Client: How does a binder grip a surface where oily side chains sit right beside charged ones?

Consultant: It has to cover the nonpolar groups without cutting the charges off from water or from a polar partner. That is the problem on this target, a bacterial sigma factor-like helix-turn-helix DNA-binding protein, where a mostly helical site mixes leucine, isoleucine and phenylalanine with glutamate. All the structures and binding effects here are computed, not measured.

Client: The target sequence is: HNLELAFEKETRLELFNRALSTLPFLQREAFIFQQEGFSLMEIAELTHESQETIKSRLRYARNHIKSKVGAQL

The starting binder is this nanobody, numbered sequentially like the target: QVQLVESGGGSVQPGGSLRLSCVVSGYTSSVRSVGWFRQVPGKGLEWVSGILRDYNLTYYADSVKGRFTISQDNAKNTVYLQMNSLKPEDTAMYYCAAARRARPYSSDFDYWGKGTQVTVSS

A model of the two together, with the target as the first chain:
Amino acid sequence: HNLELAFEKETRLELFNRALSTLPFLQREAFIFQQEGFSLMEIAELTHESQETIKSRLRYARNHIKSKVGAQL
Amino acid sequence: QVQLVESGGGSVQPGGSLRLSCVVSGYTSSVRSVGWFRQVPGKGLEWVSGILRDYNLTYYADSVKGRFTISQDNAKNTVYLQMNSLKPEDTAMYYCAAARRARPYSSDFDYWGKGTQVTVSS
């Protein structure tokens, strides 16, 4: 049993994924598409939303994740 | 070269359950999404479910929502489809497919498995 190894595996990636899981679906979806290389316009088309709506979702998501990951590291 | 191998198909009575597995091998770092499709003989290919890798973002066709669950174990490069409350109309050849773009619900998947048969009958 290795509590230190288990704690070390709870790294930035796992904190990031937990932060993602606490986002509302639409904000999480938009953020993930951006991380996968889709442009703002492409995300708007994929989701059938205005670019302004996508900008708002992305801003919320980035702030939420920064708060969760930054608070731990 | 990405390869996909499905398993877990078989025969089951209505109301039963099956769990399909899709093992992704080869150049796996290029795979950003995995989807399940099915085909009844003589009919077109139907998208069933999709997942974006590493994010656990999941999507389902209306016909399977609430009955099927897609999941992944990225340490094993495996995607699962848990199929509950199976109906005769779920009888089909099930294929997993992988895409280099993170589009979990489109027909532009790049790599395809050979399929596994699911039969639901009395």

Where does it sit?

Consultant: Its CDR2 loop lies against the target's helical residues from L20 to E36, CDR1 reaches E36, and CDR3 extends to the loop residue F38. Each mutant is compared with the parent, meaning the best design so far.

Client: What happens with L to H at position 52 of the binder?

Consultant: It ranks lower than the parent. L52, in CDR2, rests against the target's F33, whereas the histidine mutant has no reliable predicted placement. A polar ring is probably a poor substitute for leucine against that nonpolar face.

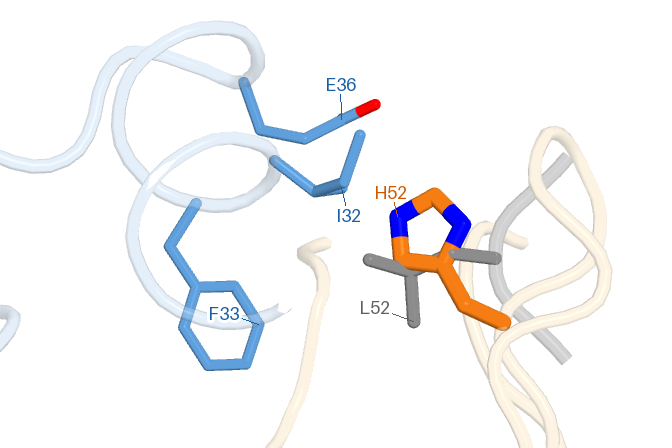
L to H at position 52 near the target's I32, F33 and E36, with the old side chain gray, the new one orange and target residues blue. Dashes in these pictures mark polar contacts in a single prediction; the text goes by what most predictions agree on, which may be fewer bonds.

Client: And R to K at position 101 with S to Y at position 106?

Consultant: This CDR3 pair is computed to be unfavorable. R101 lies against the target's F38 and forms a salt bridge with E42, while S106 has no lasting contact. Lysine keeps the charge but lacks arginine's flat guanidinium group, and tyrosine adds bulk. Either could matter, and the mutant's position is too uncertain to say which.

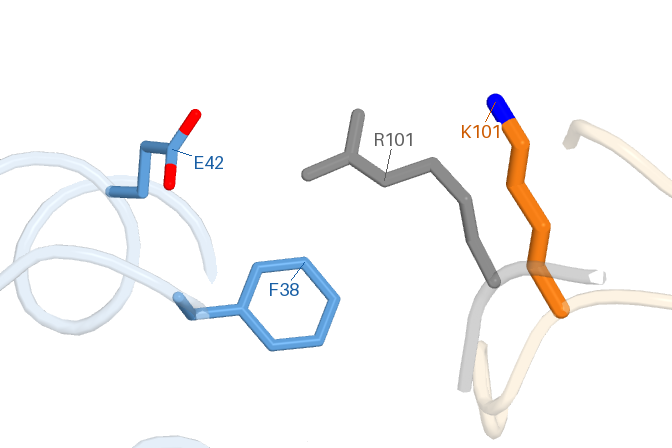
R to K at position 101, with the target's F38 and E42.

Client: How about Y to H at position 55 and L to E at position 57?

Consultant: The mutant scores below the parent and finds no dependable pose. In CDR2, Y55 covers the target's L20, I32 and E36 and hydrogen-bonds to E36, while L57 touches F25, E29 and I32. Histidine offers less surface, and glutamate would bring negative charge near E29. Both are plausible costs.

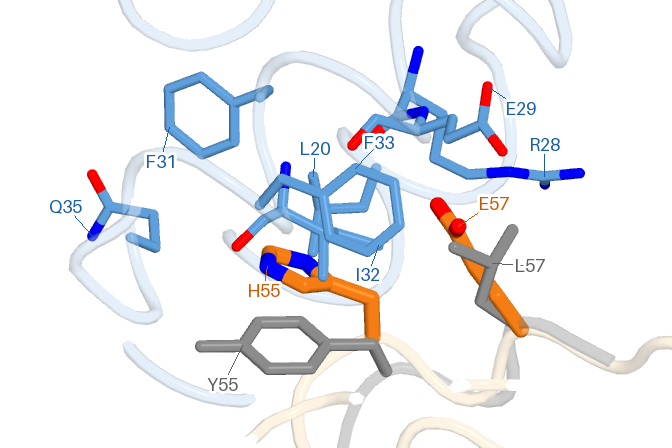
Y to H at position 55 and L to E at position 57, overlaid on the parent's pose, with target residues including L20, E29 and I32.

Client: What does Y to F at position 55 do alone?

Consultant: The modelled interaction gets weaker, and the docking becomes uncertain. Phenylalanine keeps the ring but drops the hydroxyl that bonds to the target's E36. I infer that this position benefits from a hydrogen-bond donor as well as a nonpolar surface.

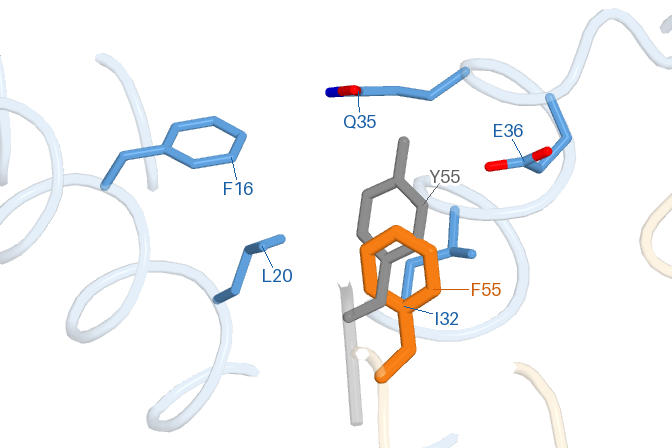
Y to F at position 55, with target residues including L20, I32 and E36.

Client: Suppose we combine R to S at position 32 with Y to W at position 105?

Consultant: That ranks worse, with no clear binding arrangement. The binder's R32, in CDR1, forms a salt bridge with the target's E36, which short, neutral serine cannot reproduce. Y105, in CDR3, only grazes the target's F33 and L46. Tryptophan's own effect there can't be separated from the loss of the arginine.

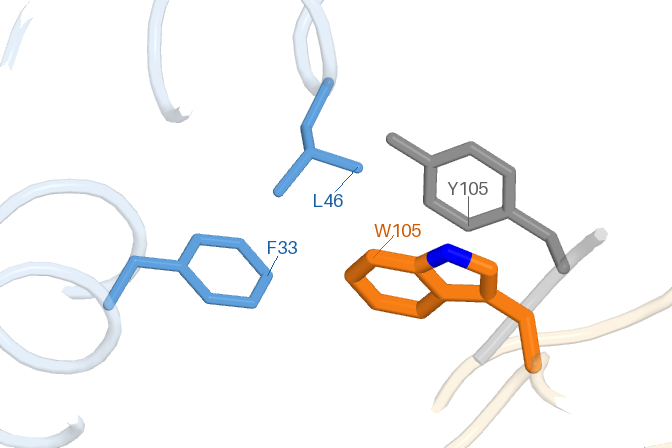
Y to W at position 105, with the target's F33 and L46.

Client: What about Y to F at both positions 55 and 59?

Consultant: The parent outranks it, and the mutant cannot be placed with confidence. Y59, also in CDR2, leans on the target's F25 and hydrogen-bonds to E29, so the pair removes the hydroxyls serving both E29 and E36. Since F55 is already unfavorable alone, this says little about position 59.

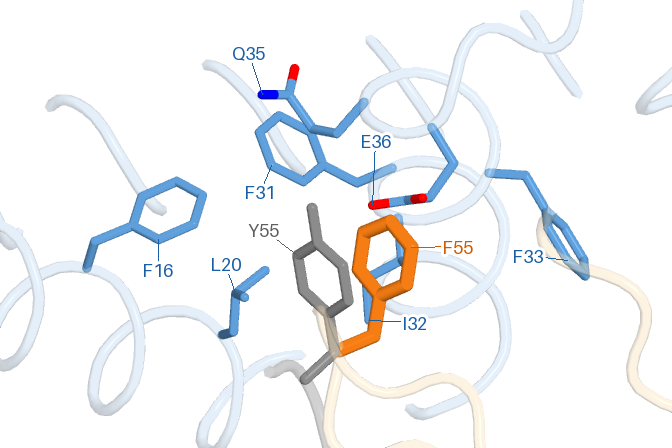
Y to F at position 55, overlaid on the parent's pose, with target residues including L20, I32 and E36.

Client: And R to N at position 32 with L to V at position 52?

Consultant: This combination scores below the parent. Asparagine has no charge to offer the target's E36, and valine has less reach than leucine toward F33. With no settled pose, I can't divide the cost between them.

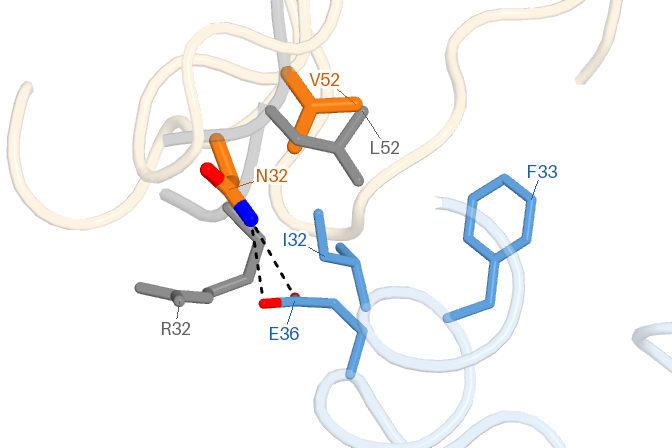
R to N at position 32 and L to V at position 52, with the target's I32, F33 and E36.

Client: How does R to N at position 32 fare by itself?

Consultant: It is computed to be unfavorable, and its placement is again unresolved. Asparagine can donate hydrogen bonds, but it is short and neutral. Arginine's length and positive charge seem to be what suits the target's E36, which also fits the serine mutant.

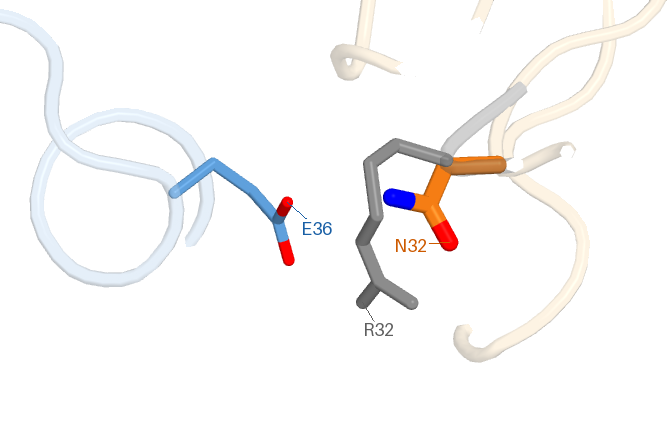
R to N at position 32, with the target's E36.

Client: What comes of Y to L at position 59 with A to I at position 102?

Consultant: It ranks higher and becomes the parent, with both mutations carried forward. L59 keeps the contact with the target's F25 but gives up tyrosine's hydrogen bond to E29. In CDR3, A102 touches the target's E36, and the larger I102 reaches F38 as well.

Client: Does the target's E29 still have a partner?

Consultant: Yes, the binder's Y105 now hydrogen-bonds to it. The binder's P104 also settles against the target's F38 and L46, while R101 loses its contact with F38. This suggests that CDR3 reseats with better nonpolar packing, though neither mutation can be credited alone.

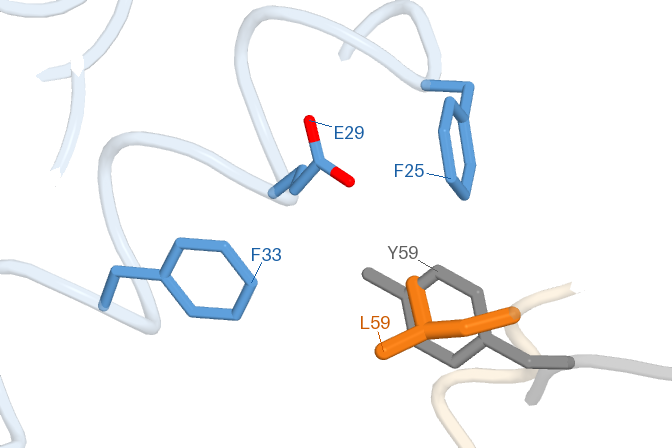
Y to L at position 59, with the target's F25, E29 and F33.

Client: On that parent, what about Y to F at position 55 with L to F at position 59?

Consultant: The modelled interaction gets much weaker, with no trustworthy pose. Here Y55 has a backbone hydrogen bond with the target's R28 besides its bond to E36, and L59 sits against F25. Losing the hydroxyl at 55 is again a likely cost. A rigid ring at 59 may add to it, but that effect isn't isolated.

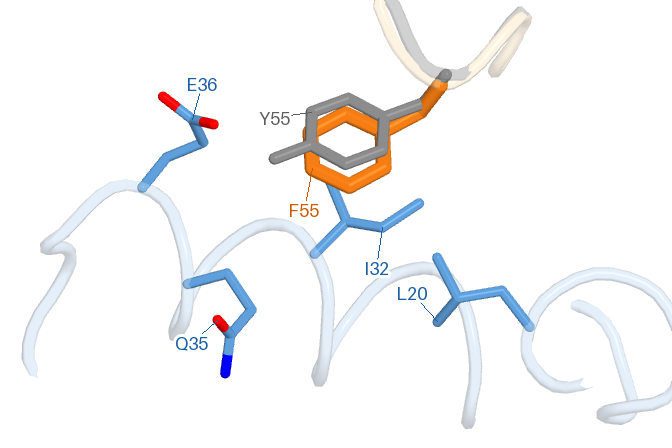
Y to F at position 55, overlaid on the parent's pose, with the target's L20, I32, Q35 and E36.

Client: And Y to W at position 55?

Consultant: This mutant scores far above the parent and takes its place. W55 keeps the packing on the target's L20, I32 and E36 and extends it to Q35. The backbone bond with R28 is no longer seen, but the hydrogen bond to E36 remains. Tryptophan's indole supplies a broader surface together with an NH donor, which probably explains why it suits a spot where phenylalanine does poorly.

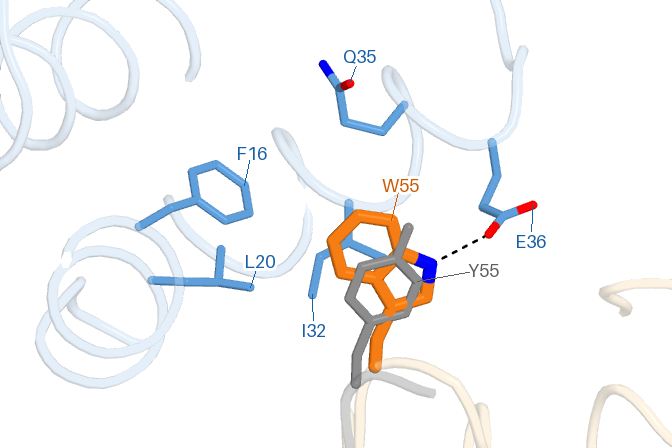
Y to W at position 55, with the target's F16, L20, I32, Q35 and E36.

Client: With W55 in place, what does L to Y at position 57 do?

Consultant: It ranks far lower. L57 fits among the target's F25, E29 and I32, while the tyrosine mutant has no well-defined position on the target. A long, rigid ring may not fit where a branched aliphatic side chain does.

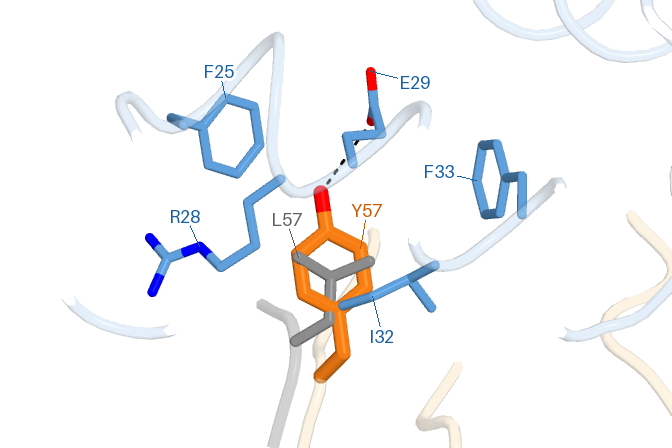
L to Y at position 57, with the target's F25, R28, E29, I32 and F33.

Client: How does L to V at position 52 fare alone?

Consultant: It is computed to be strongly unfavorable, and the pose becomes unreliable. Valine is still nonpolar, but it is a carbon shorter and branches next to the backbone. The contact with the target's F33 apparently depends on reach and shape too.

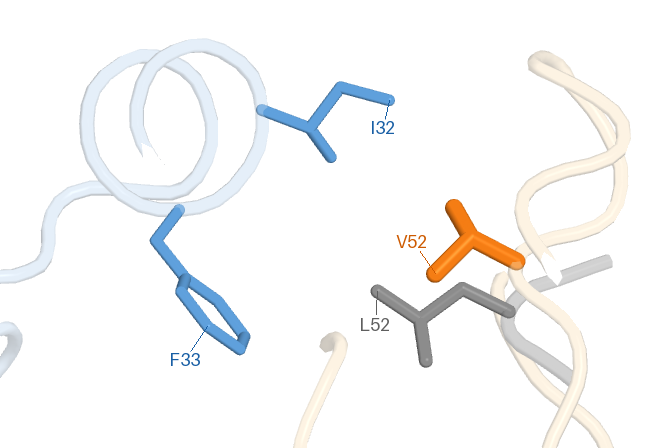
L to V at position 52, with the target's I32 and F33.

Client: What about Y to K at position 105?

Consultant: That scores far below the parent, with no firm placement. Y105 now hydrogen-bonds to the target's E29 and packs against E29 and F33. Lysine could in principle pair with the glutamate, but a flexible charged chain probably can't replace a ring that both packs and holds a donor in position.

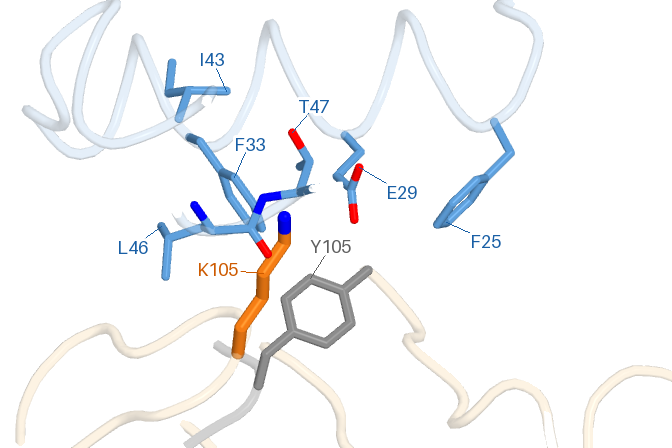
Y to K at position 105, overlaid on the parent's pose, with target residues including E29, F33 and L46.

Client: And L to K at position 52?

Consultant: The mutant ranks much worse, and where it would sit is unclear. Lysine has the length that valine lacks, but it would put a charge where leucine meets the target's F33. Removing water from that charge is likely to be costly.

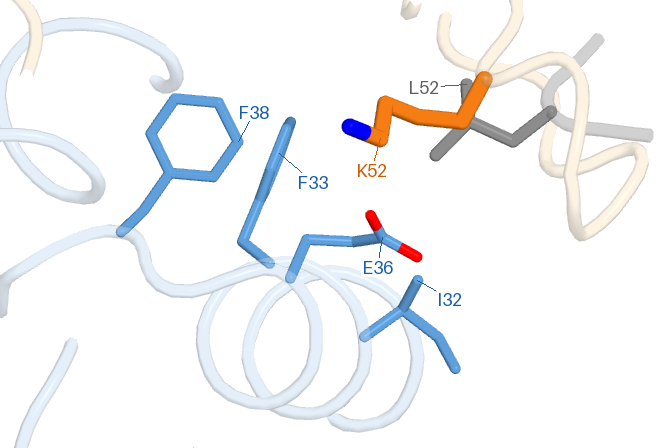
L to K at position 52, with the target's I32, F33, E36 and F38.

Client: What happens with L to R at position 52?

Consultant: The modelled interaction becomes far weaker. Arginine can stack on aromatic rings, yet no convincing arrangement with the target's F33 emerges. Taken with histidine, valine and lysine, this suggests a snug, nonpolar space suited to leucine.

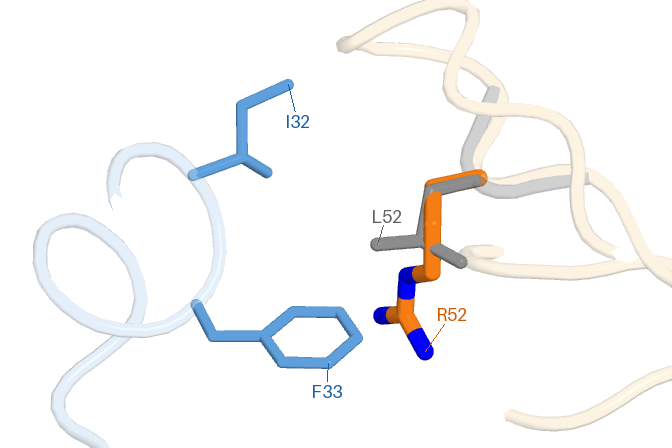
L to R at position 52, overlaid on the parent's pose, with the target's I32 and F33.

Client: How about W to V at position 55 with I to K at position 102?

Consultant: It ranks far below the parent and has no secure pose. Valine lacks both the breadth of W55 across the target's L20, I32 and Q35 and its donor for E36. Lysine replaces the isoleucine lying against E36 and F38, trading nonpolar packing for charge. Their separate effects are unknown.

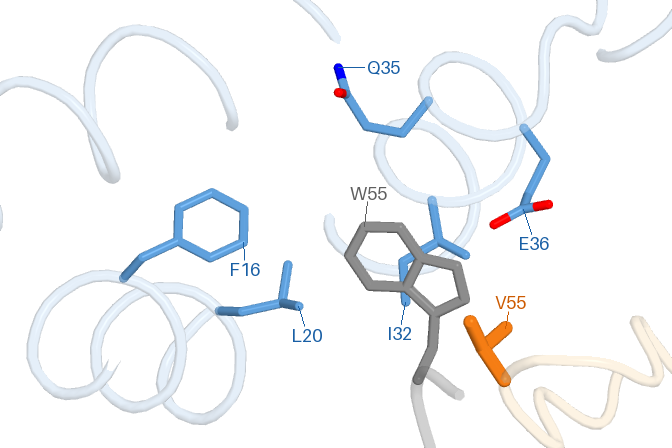
W to V at position 55, with the target's F16, L20, I32, Q35 and E36.

Client: And L to F at position 57 with Y to F at position 105?

Consultant: The pair is computed to be highly unfavorable. This mutant does have a predicted pose, in which F57 keeps leucine's contacts with the target's F25, E29 and I32 and adds R28. F105 touches F33 and L46 but loses both the hydrogen bond and the packing with E29, and the binder's P104 comes away from F38. Those losses may outweigh the added contacts, though I can't assign the result to either mutation.

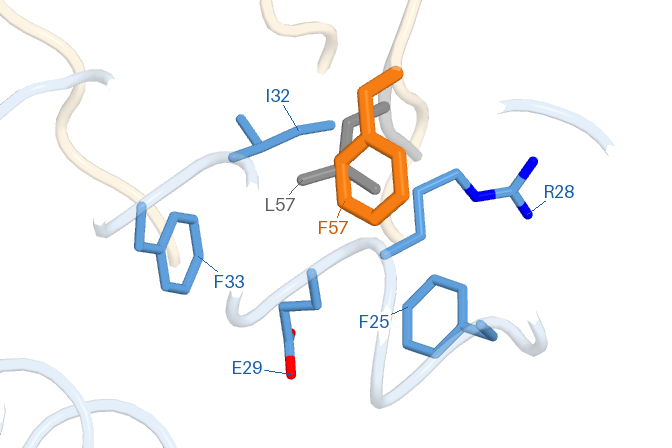
L to F at position 57, with the target's F25, R28, E29, I32 and F33.

Client: Which design comes out best overall?

Consultant: The one carrying Y to W at position 55, Y to L at position 59 and A to I at position 102. It ranks far above the start, although confidence in its predicted interface is only moderate.

Its sequence is: QVQLVESGGGSVQPGGSLRLSCVVSGYTSSVRSVGWFRQVPGKGLEWVSGILRDWNLTLYADSVKGRFTISQDNAKNTVYLQMNSLKPEDTAMYYCAAARRIRPYSSDFDYWGKGTQVTVSS

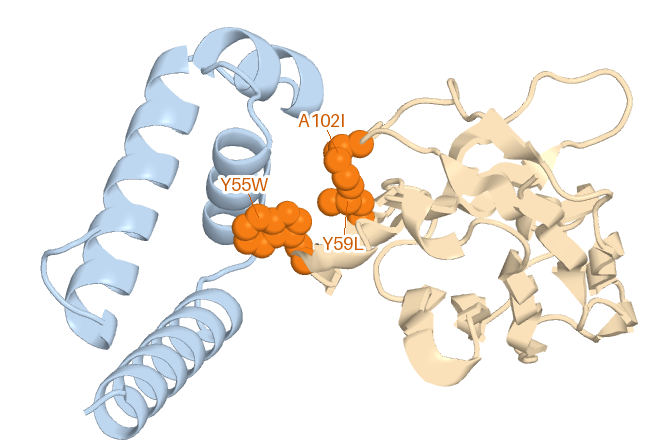
The whole final complex, with the target pale blue, the binder pale orange and the side chains that differ from the start as orange spheres.

Client: So what does this target want from a binder?

Consultant: The predictions favor close nonpolar packing, with a polar partner for each of the target's E29 and E36. On the binder, that means a broad aromatic donor at 55, best supplied by tryptophan, covering the target's L20, I32 and Q35 and bonding to E36. Arginine at 32 pairs with the same glutamate, and tyrosine at 105 bonds to E29 while resting on F33.

Around them, the predictions favor leucine at 52 against the target's F33 and at 57 against F25, E29 and I32. Leucine at 59 and isoleucine at 102, supported only as a pair, cover F25 and F38, with the binder's P104 against F33, F38 and L46. They disfavor polar, charged or shorter side chains at 52, aromatic bulk at 57, lysine at 105, and giving up either the charge at 32 or the donor at 55.